# Refining a nanobody against a single-stranded DNA-binding protein

The target is single-stranded DNA-binding protein from Burkholderiales: MIDGLVAGRLYGEAERRTDRAGKAYSLAKVRASTAEGEVLFVNVIAFDDDLCASLHRLRDGDSVALSGSLNPRVWTDKQGNARPALDMVAHRLISMPISDAEQ

The starting nanobody, numbered sequentially along its chain: QVQLQESGGGLVEAGGSLRLSCLGSGLPFSLYSMGWFRQAPGKEREFVASIFLDGSSTNYADSVKGRFTISRDNAKNTVYLQMSSLKPEDTAVYYCAGEYFDDPDVWGQGTQVTVSS

Backbone model:
């Protein structure tokens, strides 16, 4: 199991879903950058009701940091190139002083 | 990249019981919500049962409630369908399926269940 923290910006808005077993959950995408400035998307799924509610208060472009379990993924872009991404089962939203610390 | 393989199908008399198994291979099975579907000849595939990735929630089609039980053992990468009080109308090919984030569902090849009267 790989656990970690991802800090980035919400890409689009979180979506509410219900799986076939009746569990409510949310999907979100976080746009993050590597130390070299490359963009990487994190596909986020959240099952905790309070975390889901917090995600749904965010808007596109808002700063966000999430902790959870990570799995690597490869996806194919529109040009046919393999690209890395991460899948996260989020457990906690970490405080966001970057966007809310202002001023 | 979960690959699914069903087993346990066969011929059984009405009123009997069968247990189906679905073995998943590939990572990460414990993050998949799993389900069973069935398709009788000449009919559309229909939902039978589903179970959440940690086993905490289940759902059943009305036609099987009280007779079928879905369960999973994530340490063995396996989901089960315990079928009891079987009826001829339960005759179908049973498919195991998995959901992961927004991905298209992953499906097994199916196992035949035939219930004789």
């Amino acid at each position: 199991m790989i656990d970690g923290l991802v800090a980035g910006r919400l890409y689009g808005e979180a979506e509410r879903r219900t799986d076939r077993a009746g569990k409510a959950y949310s999907l979100a995408k976080v746009r993050a950058s590597t130390a070299e400035g490359e963009v990487l998307f994190v596909n986020v799924i959240a099952f905790d009701d309070d975390l889901c509610a917090s995600l749904h208060r965010l808007r596109d472009g808002d700063s966000v940091a999430l902790s959870g379990s990570l799995n690597p993924r490869v996806w194919t872009d529109k040009q046919g190139n393999a690209r890395p991404a991460l899948d996260m089962v989020a457990h906690r939203l970490i405080s966001m002083p970057i966007s809310d610390a202002e001023q | 990249q979960v690959q699914l393989q069903e087993s346990g199908g066969g011929l059984v008399e009405a009123g009997g019981s069968l247990r189906l198994s679905c073995l998943g291979s590939g990572l990460p099975f414990s993050l998949y919500s799993m389900g069973w579907f069935r398709q009788a000849p000449g009919k559309e595939r229909e939902f039978v049962a589903s179970i959440f990735l940690d086993g905490s929630s289940t759902n059943y089609a009305d036609s099987v409630k009280g007779r079928f039980t879905i369960s999973r053992d994530n340490a063995k990468n396996t989901v089960y369908l315990q079928m009891s009080s079987l009826k001829p109308e339960d005759t179908a090919v049973y498919y195991c399926a998995g959901e992961y984030f927004d991905d298209p569902d992953v499906w097994g090849q199916g196992t035949q269940v035939t219930v004789s009267s």

Every structure and effect on binding described here comes from computation rather than experiment.

## CDR2 beside the target's R20 and A21

When N59R is applied to the starting design, our initial baseline, binding should weaken sharply. The binder's N59 hydrogen-bonds to the backbone of target R20 and rests against A21. With arginine there is no reliable pose, perhaps because the longer side chain is hard to accommodate in this particular arrangement.

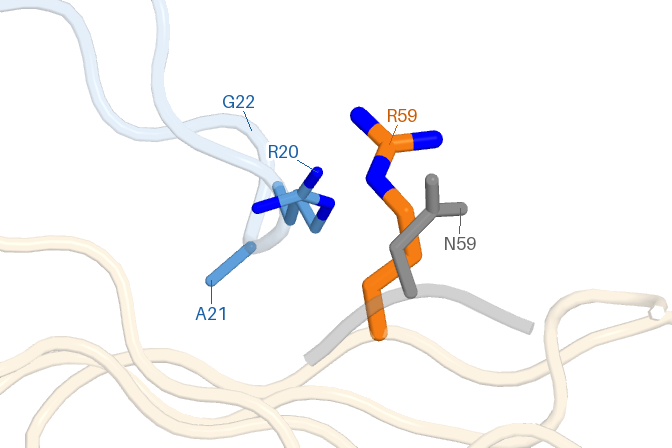
N59R beside target R20, A21 and G22, with the old side chain gray, the new one orange and target residues blue. Dashes in these pictures mark polar contacts in a single prediction; the discussion ignores those that don't recur across predictions.

Relative to the baseline, S57G greatly weakens the predicted association. The binder's S57 lies against target A21 and hydrogen-bonds to its backbone. Glycine removes the hydroxyl and adds flexibility, either of which could explain why the complex no longer models convincingly.

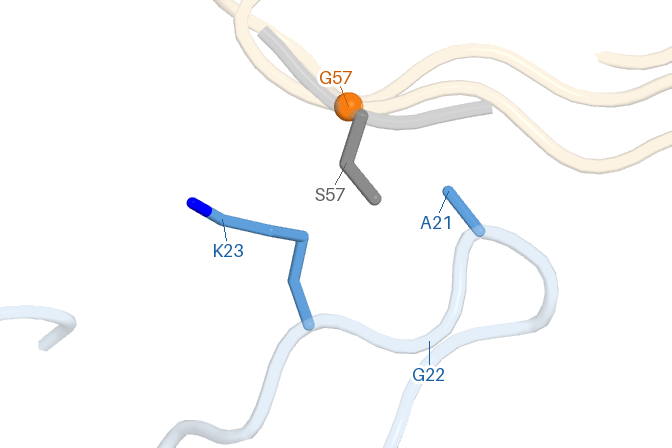
S57G near target A21, G22 and K23.

I'd call T58G a heavy loser for predicted binding. The binder's T58 only grazes target A21, so its contacts don't explain why the pose becomes uncertain. Threonine may help CDR2 hold its shape.

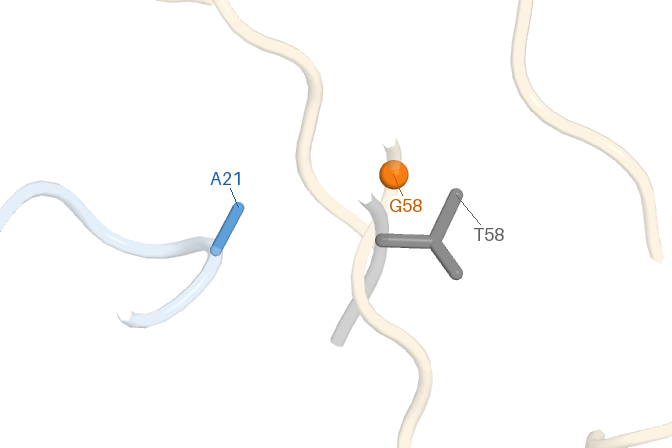
T58G near target A21.

## Around the target's D19, R20 and F47

For the E99R variant, we'd expect stronger binding than the baseline's. This is surprising, since a CDR3 salt bridge to target R20 gives way to two positive charges close together. Elsewhere, binder Y100 gains contact with target R73, while binder F47 loses touch with R20. The contacts don't clearly explain the gain, but E99R joins the baseline.

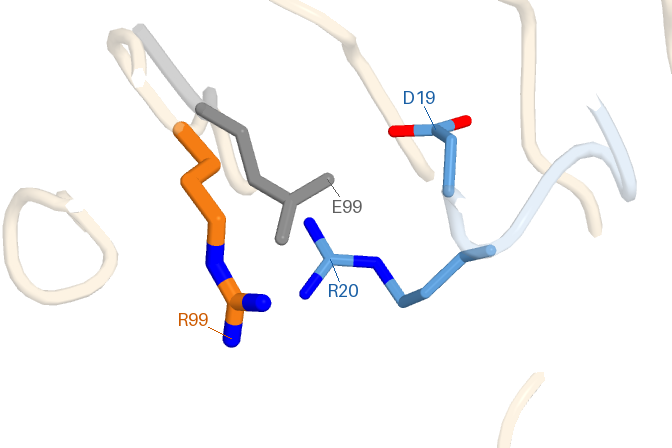
E99R beside target D19 and R20.

Grafting S50F onto the baseline is predicted to loosen its grip badly. The binder's small S50 nestles against target R20 and A21, hydrogen-bonding to both backbones. Phenylalanine cannot make those bonds and may be too bulky while the loop sits this close. No dependable pose emerges.

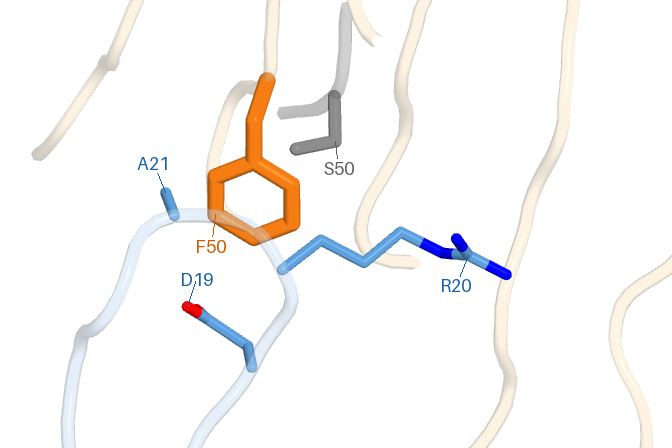
S50F beside target D19, R20 and A21.

When D54N is applied, binding should fall steeply. The binder's D54 has no consistent contact with the target, yet neutralizing it leaves the placement uncertain. The contacts offer no explanation.

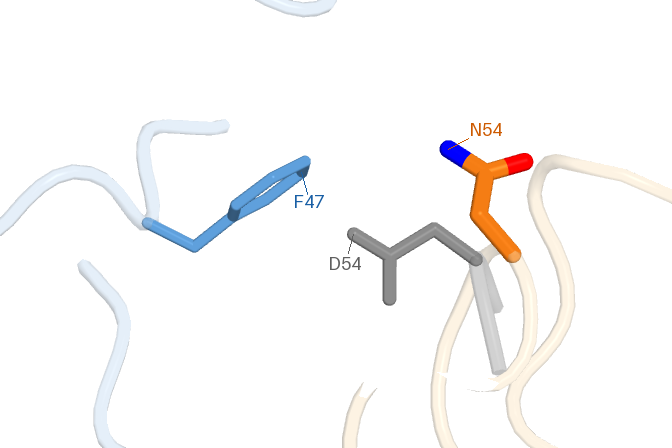
D54N laid onto the earlier pose, near target F47.

Relative to the baseline, S33R strengthens the predicted association. In CDR1, serine's hydrogen bond to target D19 becomes a salt bridge, and the long arginine also lies against target F47. It plausibly suits a spot offering both an acid and an aromatic ring.

The pose shifts as well. Binder F47 now meets target A21, binder L53 reaches target V89, and binder N59 bonds to the A21 backbone, while binder S50 gives up its hydrogen bonds. S33R is carried forward.

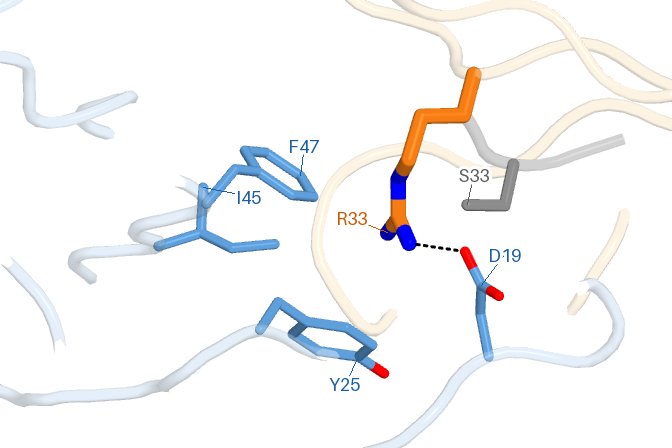
S33R among target D19, Y25, I45 and F47.

## CDR3 and its charged partners

I'd call Y100D a major loser for predicted binding. The binder's Y100 hydrogen-bonds to target N71 and D87 and leans on D87. Aspartate lacks that reach and would bring negative charge toward an acid, which may be why no trustworthy pose is found.

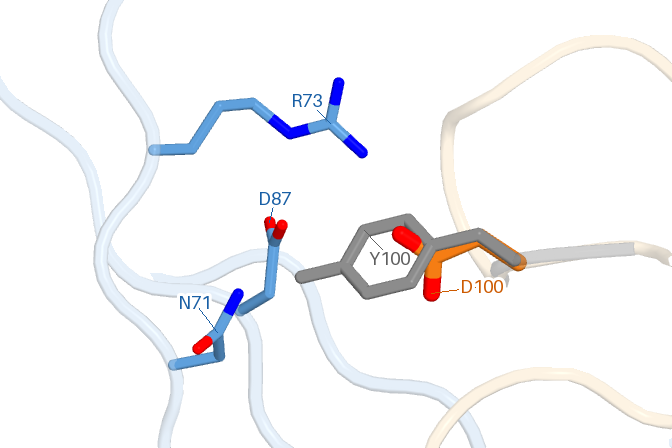
Y100D laid onto the earlier pose, with target N71, R73 and D87.

For the D105L variant, we'd expect weaker binding than the baseline's. The binder's D105 forms a salt bridge with target R20. Leucine still touches that arginine, but nonpolar contact apparently cannot make up for the charge pairing.

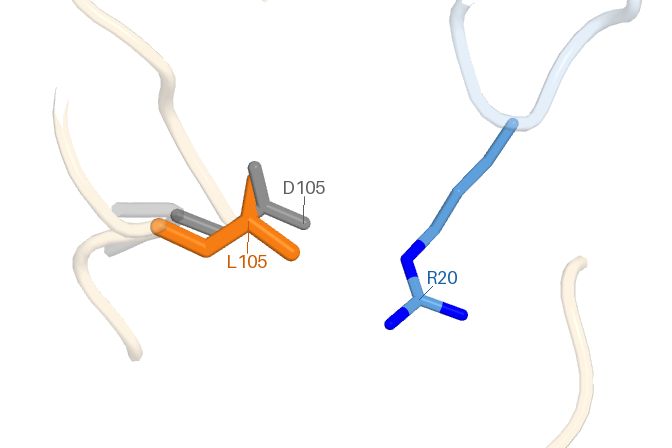
D105L beside target R20.

## Nonpolar surfaces and the loop at A21

Grafting F52L onto the baseline should loosen its grip. Both side chains at this CDR2 position contact target F47, so the partner is unchanged. A flat aromatic ring probably fits against it better than a smaller, branched leucine.

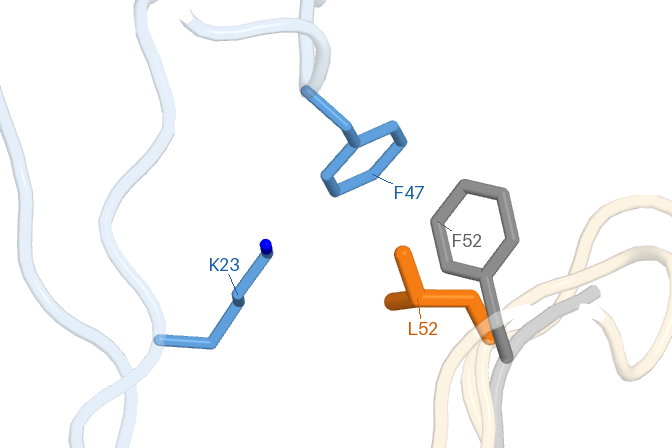
F52L near target K23 and F47.

When S30V/S50F is applied, predicted binding stays about the same. Binder position 30 goes from brushing target M1 to resting against it, and position 50 goes from skimming target A21 to contacting both A21 and K23.

S50F is tolerated in this step, perhaps because the shifted pose has already cost S50 its hydrogen bonds, though S30V could also be compensating. The added contacts bring no clear gain, and neither replacement is kept.

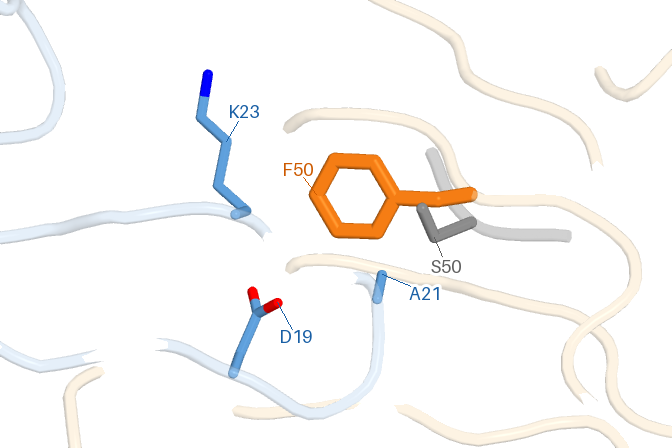
S50F beside target D19, A21 and K23.

Relative to the baseline, L31F/N59R strengthens the predicted association. Binder L31 touches target N71, whereas phenylalanine spreads across M1, S69, L70, N71 and V89. Binder R59 keeps asparagine's hydrogen bond to the target's A21 backbone and adds one to the G22 backbone.

N59R alone fared badly on the starting design, so its surroundings evidently matter, and the shifted pose may give it room. Neither replacement can take sole credit, and both enter the baseline.

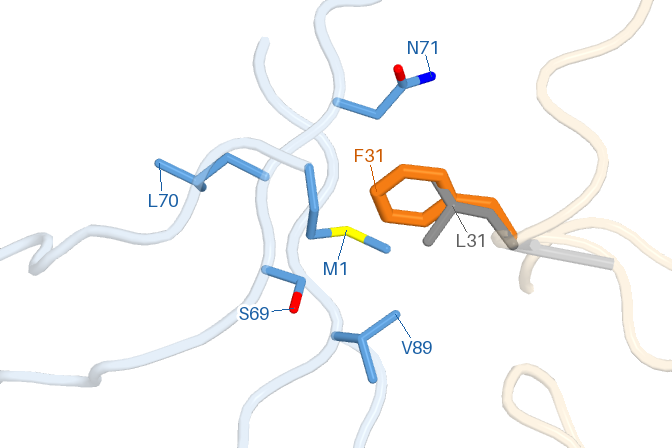
L31F against target M1, S69, L70, N71 and V89.

I'd call R59D/F101N a severe loser for predicted binding, with no credible pose. Aspartate cannot donate the hydrogen bonds that binder R59 makes to the target's A21 and G22 backbone. Asparagine removes the ring that binder F101 sets against target I45, D87, M88 and V89. Either loss could be responsible.

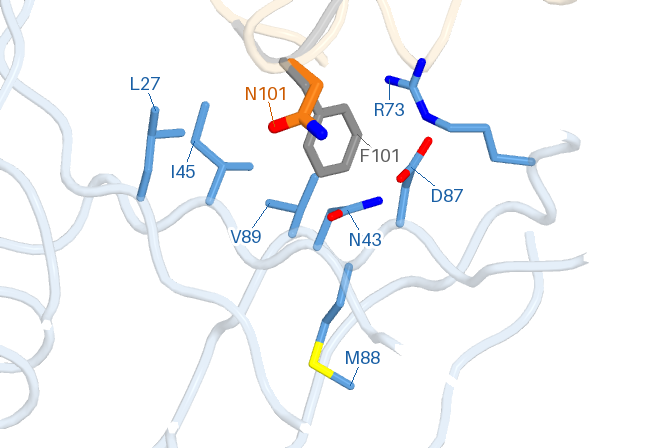
F101N laid onto the earlier pose, among target L27, N43, I45, R73, D87, M88 and V89.

## The target's V89 and F47 and their neighbors

For the F31H variant, we'd expect binding to be weaker than the baseline's. Histidine trades the broad contact of binder F31, from target M1 to V89, for a hydrogen bond to S69. Binder R59 also loses its bond to the target's A21 backbone. This patch seems to value nonpolar coverage over a polar link.

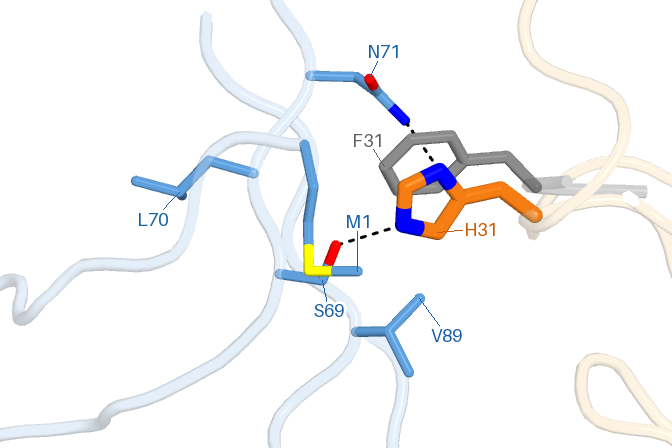
F31H beside target M1, S69, L70, N71 and V89.

Grafting L53F onto the baseline should loosen its grip considerably. Binder L53 sits against target V89, and phenylalanine keeps that contact while adding target F47. The contacts alone don't explain the drop, though the ring might crowd its neighbors.

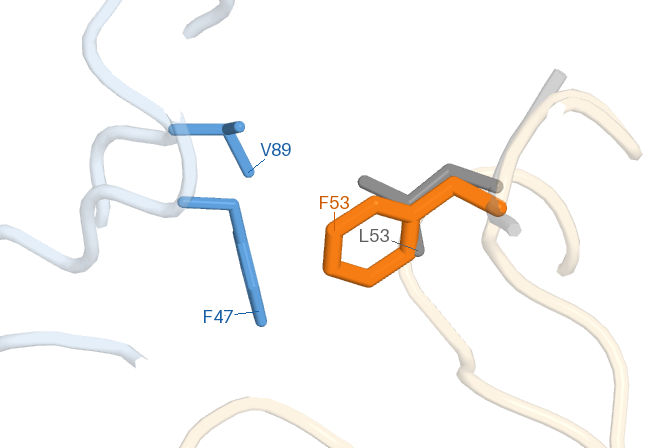
L53F near target F47 and V89.

When S30D/R33K is applied, binding should weaken drastically, and the pose becomes unreliable. Binder S30 has only glancing contact with target M1, and aspartate puts a charge by that nonpolar side chain. Lysine keeps the charge of binder R33 but lacks its flat guanidinium group, which may matter for engaging target D19 and F47 together. This step cannot separate the two effects.

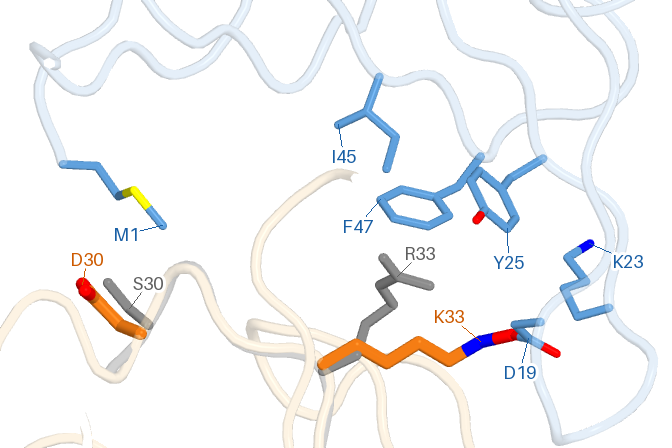
R33K and S30D with target M1, D19, K23, Y25, I45 and F47.

## What this target wants

The best design carries L31F/S33R/N59R/E99R and is predicted to bind far better than the start, with a confidently modelled interface: QVQLQESGGGLVEAGGSLRLSCLGSGLPFSFYRMGWFRQAPGKEREFVASIFLDGSSTRYADSVKGRFTISRDNAKNTVYLQMSSLKPEDTAVYYCAGRYFDDPDVWGQGTQVTVSS

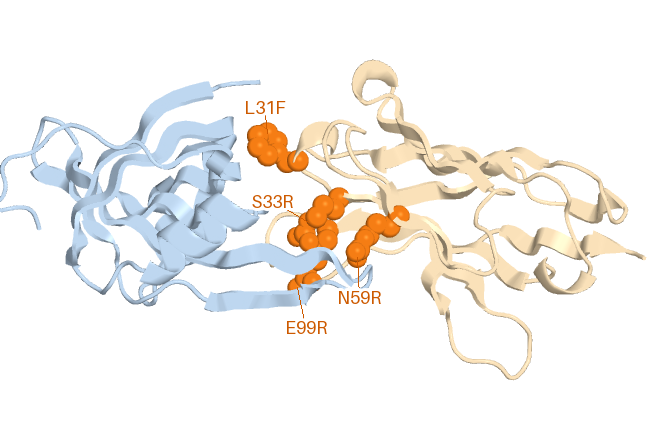
The final complex, with the target pale blue, the binder pale orange and side chains that differ from the start as orange spheres.

The predictions favor aromatic side chains over the target's nonpolar patches: binder F31 across M1 and V89, F52 against target F47, and F101 over I45, M88 and V89. Binder Y100 adds a ring that also hydrogen-bonds to target N71 and D87. At binder position 53, leucine is preferred to the larger phenylalanine.

They also favor well-placed charges. Binder R33 pairs with target D19, while binder D102, D103 and D105 meet target R17, R73 and R20, respectively, though only D105 was varied among those acids. Framework F37 and W107 also rest against target R20. Binder R59 suits the target's backbone at A21 and G22, but only in the later design, and R99 is favored over glutamate for unclear reasons.

The modelled results argue against making the binder's contact aromatics smaller or more polar, removing the charge from its D54 or D105, and putting glycine at its position 57 or 58. Extra contact is not always a predicted gain, and a replacement that scores poorly in one setting may deserve another look once the pose has moved.